Client: The target is a bacterial response regulator: MKKVLIIEDEKDIAEIIKMSLELEGFKIETALNGFEGLEKIESFGPDIIVLDIIMEGMDGMTMKKRMKKDIPVIVASACDKATRTKIESEIKVNSWLEKPFEIDELVNEVKLLTGGK

The starting nanobody is: QVQLVESGGGVVQPGRSLRLSCAASGSIFYIRFVGWYRQAPGKQRELVASIDTRSGSINYADSVKGRFTISRDNSKNTMYLQMNSLKPEDTAVYYCYALQFKGPRPKIQDAEPYWGQGTQVTVSS

Consultant: Every structure and outcome here is a computed prediction, not a laboratory measurement.

Client: R to N at position 105 of the binder: good idea or bad idea for binding?

Consultant: Neither, really. Predicted binding holds steady. Binder R105 forms a salt bridge with target E102, which the shorter, neutral asparagine only grazes. Packing against target K99 and I16 also thins. The bridge seems dispensable, but without a gain the parent sequence, meaning the best design so far, stays unchanged.

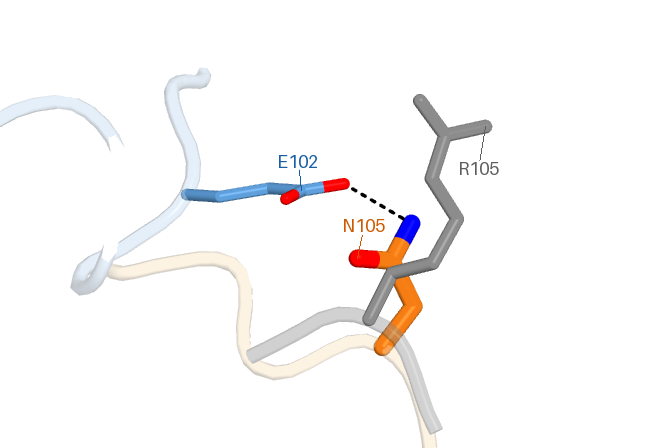
R to N at position 105 beside target E102, with the old side chain gray, the new one orange and target residues blue. These views use one predicted model apiece and draw its polar contacts as dashes; the text goes by what most predictions agree on, which may be fewer bonds.

Client: After P to I at position 106 and I to L at position 108, does binding go down?

Consultant: Yes, it is predicted to fall sharply. Binder P106 and I108 make backbone hydrogen bonds to target I103 and F101 respectively, and I108 nestles among target I16, I17, F101 and I103. The candidate has no reliable placement, and this pair alone cannot apportion the blame.

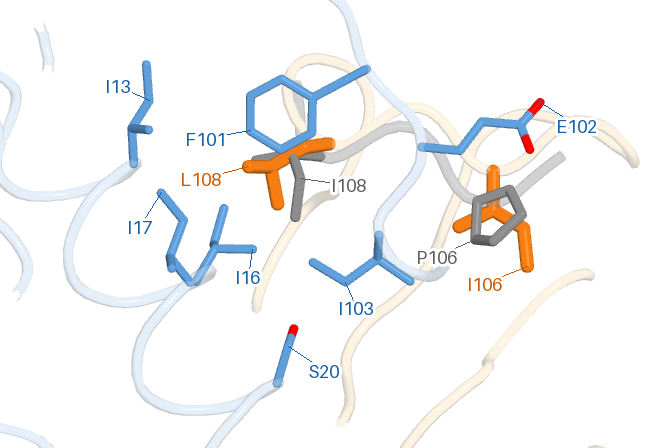
P to I at position 106 and I to L at position 108, near target I16, I17, F101 and I103.

Client: True or false: D to A at position 52 weakens the binder.

Consultant: True, it is predicted to be much weaker. Binder D52, in CDR2, sits near target E24, so removing its charge might seem to relieve repulsion. Instead, no convincing complex emerges. The contacts do not explain the loss.

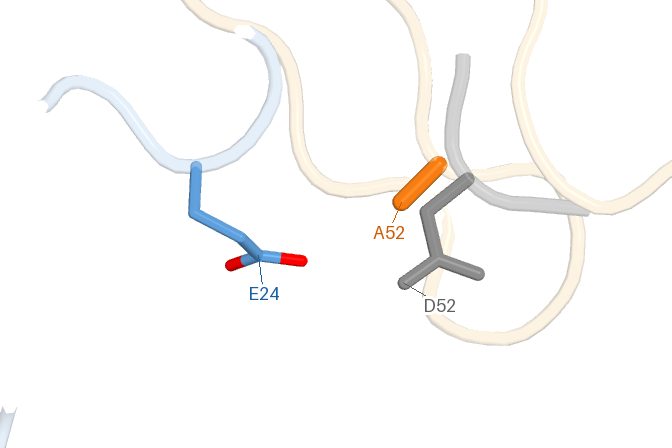
D to A at position 52, near target E24.

Client: Would P to I at position 106 alone be preferred over the parent sequence?

Consultant: No, the parent sequence is predicted to bind better. Proline rests against target I103, whereas the isoleucine candidate cannot be placed with confidence. A side chain branching so near the backbone may disturb this stretch of CDR3. The loss is smaller than with the earlier pair, suggesting that leucine at 108 adds harm of its own.

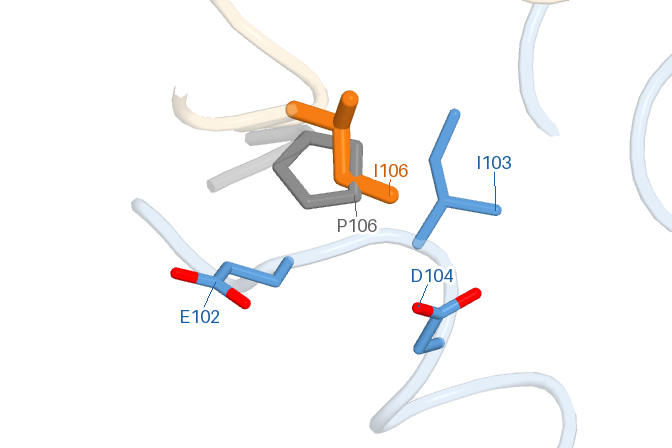
P to I at position 106, near target E102, I103 and D104.

Client: D to R at position 52: good idea or bad idea?

Consultant: Bad idea; predicted binding drops. Arginine could in principle pair with target E24, yet the binding arrangement becomes uncertain. Since both removing and reversing the charge hurt, binder D52 may help shape its own loop.

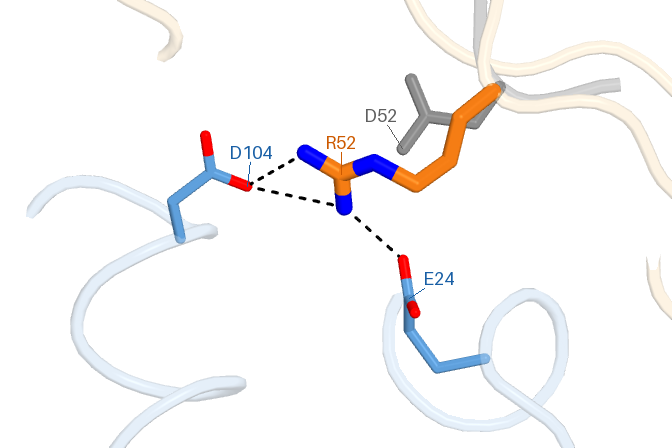
D to R at position 52, near target E24 and D104.

Client: With R to L at position 32 and R to Y at position 54, does binding go down?

Consultant: Yes, steeply, according to the prediction. These binder arginines, in CDR1 and CDR2, both form salt bridges with target D104. Neither replacement carries a charge, and the candidate finds no dependable fit. Leaving D104 without positive partners is a plausible cause, though neither edit is isolated.

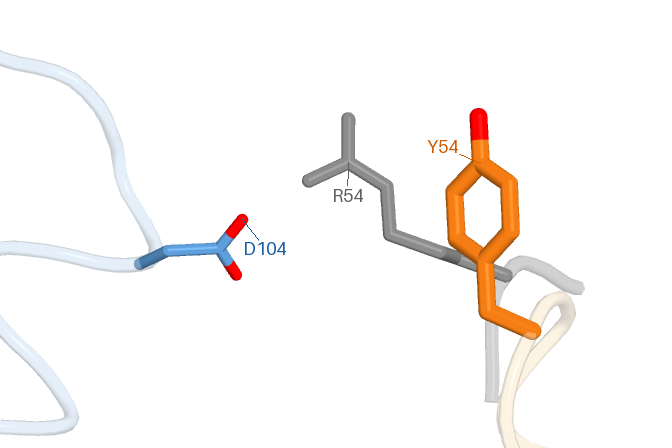
R to Y at position 54 near target D104, with the candidate laid onto the parent sequence's pose.

Client: True or false: R to V at position 54 with F to Y at position 101 weakens the binder.

Consultant: True, it is modelled as weaker, with no clear placement. Valine cannot keep the salt bridge to target D104, and tyrosine adds a polar hydroxyl where binder F101 meets the nonpolar target I103. Either could be responsible.

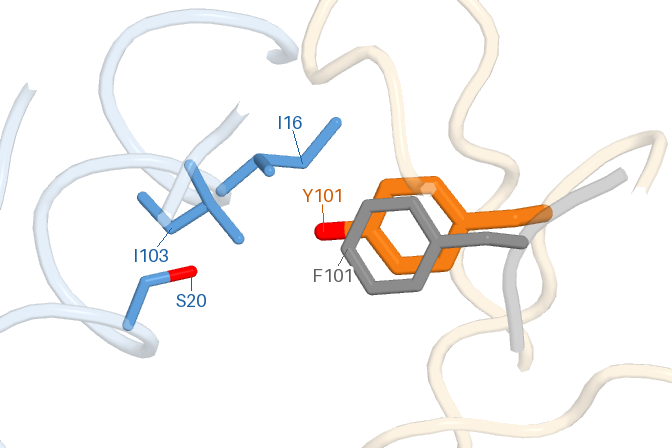
F to Y at binder position 101, near target I16, S20 and I103.

Client: Would P to N at position 106 with Q to M at position 109 be preferred over the parent sequence?

Consultant: No; neither is predicted to bind better. Binder N106 loses the packing against target I103 but keeps the backbone hydrogen bond. Binder M109 stays against target P100 and lets go of K99. At 106, the backbone bond may matter more than the proline ring.

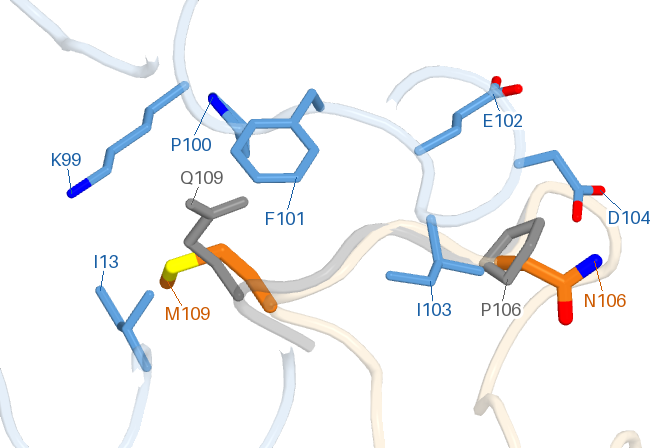
P to N at position 106 and Q to M at position 109, near target K99, P100 and I103.

Client: I to Y at position 108: good idea or bad idea?

Consultant: Bad idea; computed binding falls. Binder I108 fills a hydrophobic hollow lined by target I16, I17, F101 and I103. With tyrosine there is no trustworthy complex, probably because the ring is too bulky for that space.

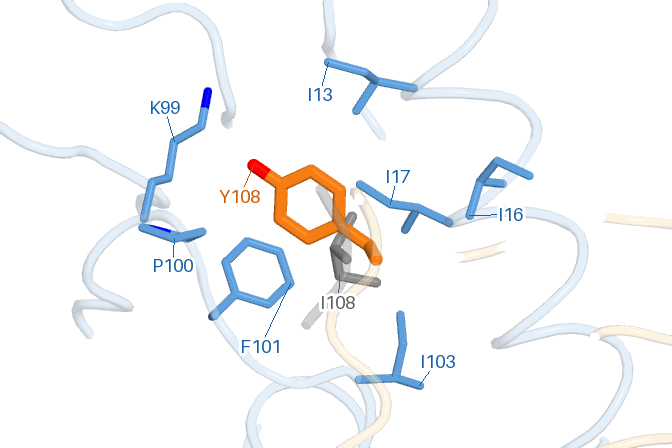
I to Y at position 108, among target I16, I17, F101 and I103.

Client: After R to K at position 32, does binding go down?

Consultant: No, it is expected to stay level. Binder K32 keeps the salt bridge to target D104 and also leans on I103. Elsewhere, binder F33 gains target S20 while binder P113 loses its packing against target I16. Either positive side chain appears to serve.

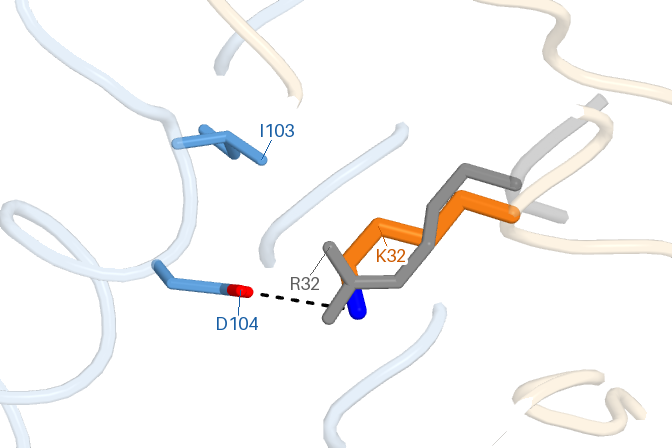
R to K at position 32, near target I103 and D104.

Client: True or false: S to R at position 57 weakens the binder.

Consultant: False, it is predicted to become stronger. Binder S57, in CDR2, has no lasting contact with the target. The longer arginine lies against target E24 and forms a salt bridge with it. That apparently outweighs the nearby positive charge of target K111 and the lost contact between binder Q109 and target K99. This candidate becomes the parent sequence.

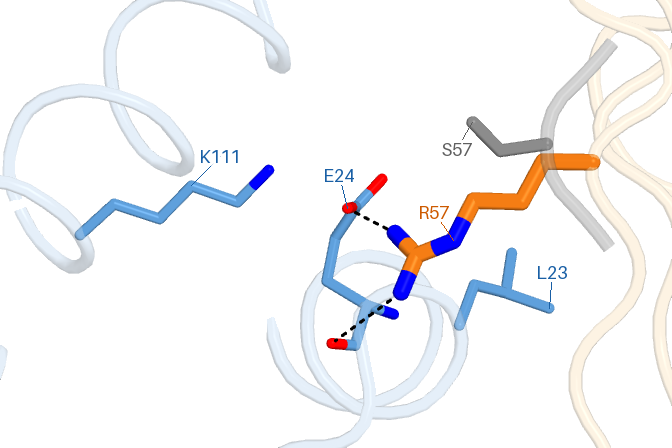
S to R at position 57, near target L23, E24 and K111.

Client: Would Q to E at position 109 be preferred over this parent sequence?

Consultant: No; their predicted binding is about equal. Glutamate rests on target P100 just as glutamine does, while a salt bridge between binder R45 and target E15 disappears. Position 109 seems tolerant, but the edit is not kept.

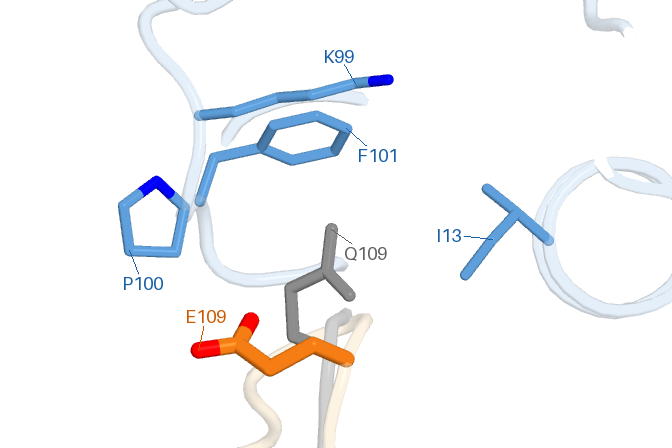
Q to E at position 109, near target I13, K99, P100 and F101.

Client: I to F at position 108: good idea or bad idea?

Consultant: Bad idea; predicted binding plunges. Isoleucine's fit among target I16, I17, F101 and I103 gives way to an uncertain placement. Phenylalanine lacks tyrosine's hydroxyl and still suffers, which points to size or shape more than polarity.

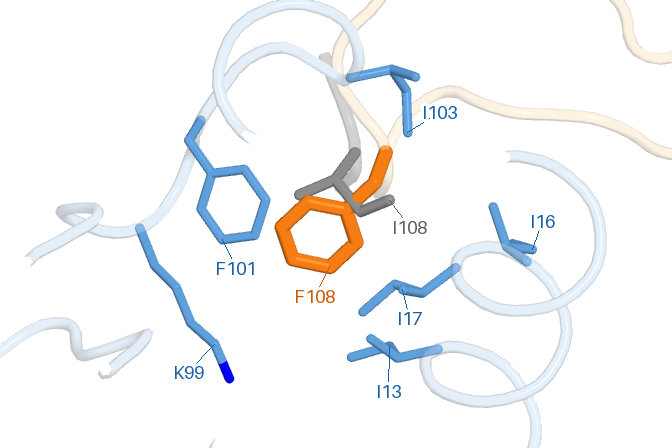
I to F at position 108, among target I16, I17, F101 and I103.

Client: After N to Y at position 59 and P to W at position 106, does binding go down?

Consultant: No, it stays level in the prediction. Binder N59 hydrogen bonds to the backbone of target E22 and touches L23, whereas tyrosine only brushes them. Binder W106 keeps the backbone bond to target I103. New packing on target I13, P100 and I103 may offset losses here and at target E15 and E102. Neither edit is kept.

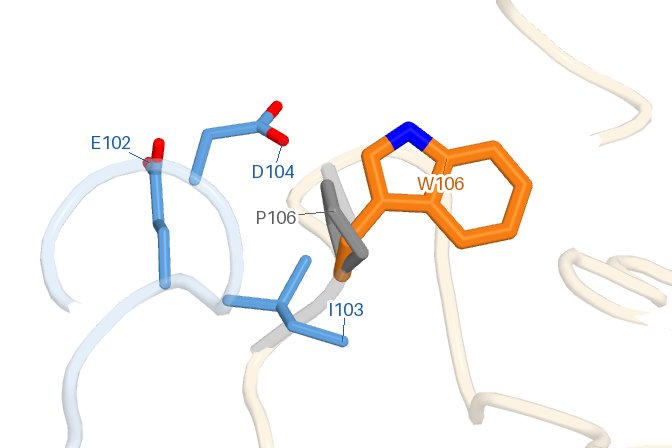
P to W at position 106, near target E102, I103 and D104.

Client: True or false: P to L at position 113 weakens the binder.

Consultant: False, it is predicted to be far stronger. Binder P113, late in CDR3, only skims target I16, whereas leucine settles against target M19. Binder F33 also gains target S20, and binder D52 and R57 gain target L23, with R57 no longer close to target K111. The longer hydrophobic side chain probably seats the nanobody better along this helix. The edit joins R57 in the parent sequence.

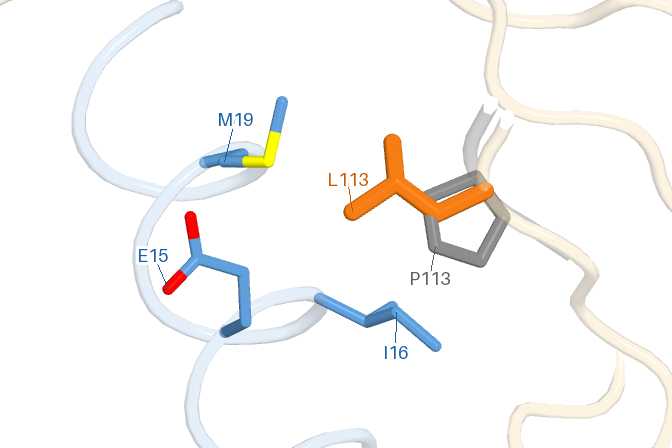
P to L at position 113, near target E15, I16 and M19.

Client: Would D to T at position 52 with R to E at position 57 be preferred over the parent sequence?

Consultant: No, the parent sequence is expected to bind far better. Binder R57 pairs with target E24 and hydrogen bonds to the backbone of L23 and E24, while binder D52 touches target L23. The candidate has no credible placement. Glutamate would likely repel E24, but the other replacements of D52 also hurt, so both edits are suspect.

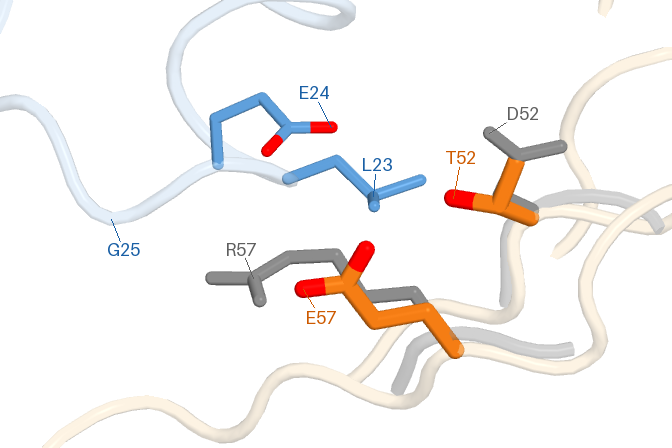
D to T at position 52 and R to E at position 57 near target L23, E24 and G25, laid onto the parent sequence's pose.

Client: L to I at position 99 with I to V at position 108: good idea or bad idea?

Consultant: Good idea, predicted affinity rises. Binder I99 touches target I16 as leucine does. Binder V108 trades target I16 for I103, keeping I17, F101 and the backbone bond. Binder F33, K107 and Q109 gain target I103, P100 and F101 respectively. The smaller valine may let CDR3 sit closer, though neither edit can be credited alone. Both enter the parent sequence.

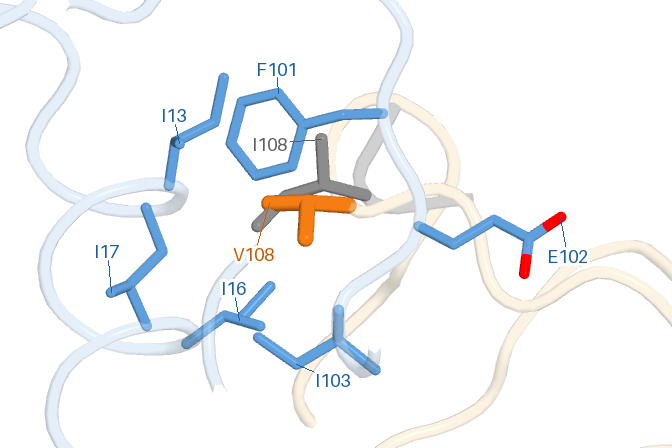
I to V at position 108, among target I16, I17, F101 and I103.

Client: After A to K at position 111, does binding go down?

Consultant: Yes, the predicted drop is large. Binder K111 still touches target I16, as alanine does. Binder P106 and Q109 lose packing on target E102 and F101 respectively, while binder I99 and K107 gain target M19 and E102. These exchanges hardly explain the drop; perhaps a long, charged side chain is costly beside the hydrophobic I16. The edit is discarded.

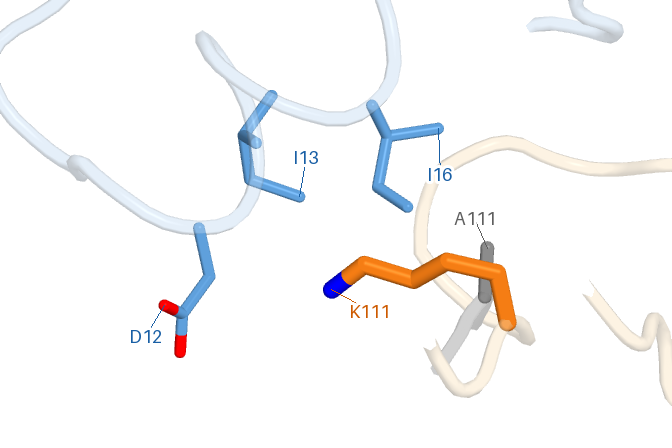
A to K at binder position 111, near target D12, I13 and I16.

Client: Which design is best overall?

Consultant: The one carrying S to R at position 57, L to I at position 99, I to V at position 108 and P to L at position 113. It has a confidently modelled interface and is predicted to bind far better than the starting nanobody.

Its sequence is: QVQLVESGGGVVQPGRSLRLSCAASGSIFYIRFVGWYRQAPGKQRELVASIDTRSGRINYADSVKGRFTISRDNSKNTMYLQMNSLKPEDTAVYYCYAIQFKGPRPKVQDAELYWGQGTQVTVSS

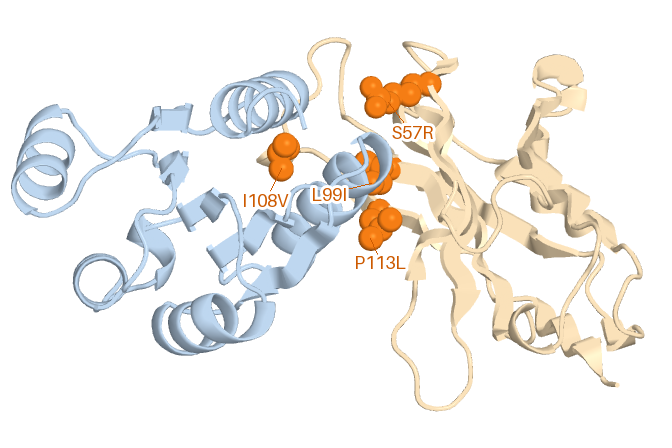
The whole final complex, with the target pale blue, the binder pale orange and side chains that differ from the start as orange spheres.

Client: What does this target want from a binder?

Consultant: The predictions favor hydrophobic cover for target I16, I17, M19, L23, F101 and I103. Leucine at binder position 113 brings the largest gain, joining binder Y37, Y97 and W115 around target M19. Position 108 suits a compact side chain, isoleucine or valine, the latter seen together with I99. Binder positions 106 and 108 also hold target I103 and F101 through backbone hydrogen bonds.

Around that core, they favor positive partners for the target's acids: arginine at binder position 57 for E24, and arginine or lysine at 32, alongside R54, for D104. Binder positions 105 and 109 look more forgiving.

They disfavor aromatic rings at binder position 108, isoleucine at 106, lysine at 111 and stripping the charges from 32 and 54 together. They also favor keeping binder D52, even though it sits beside a like charge.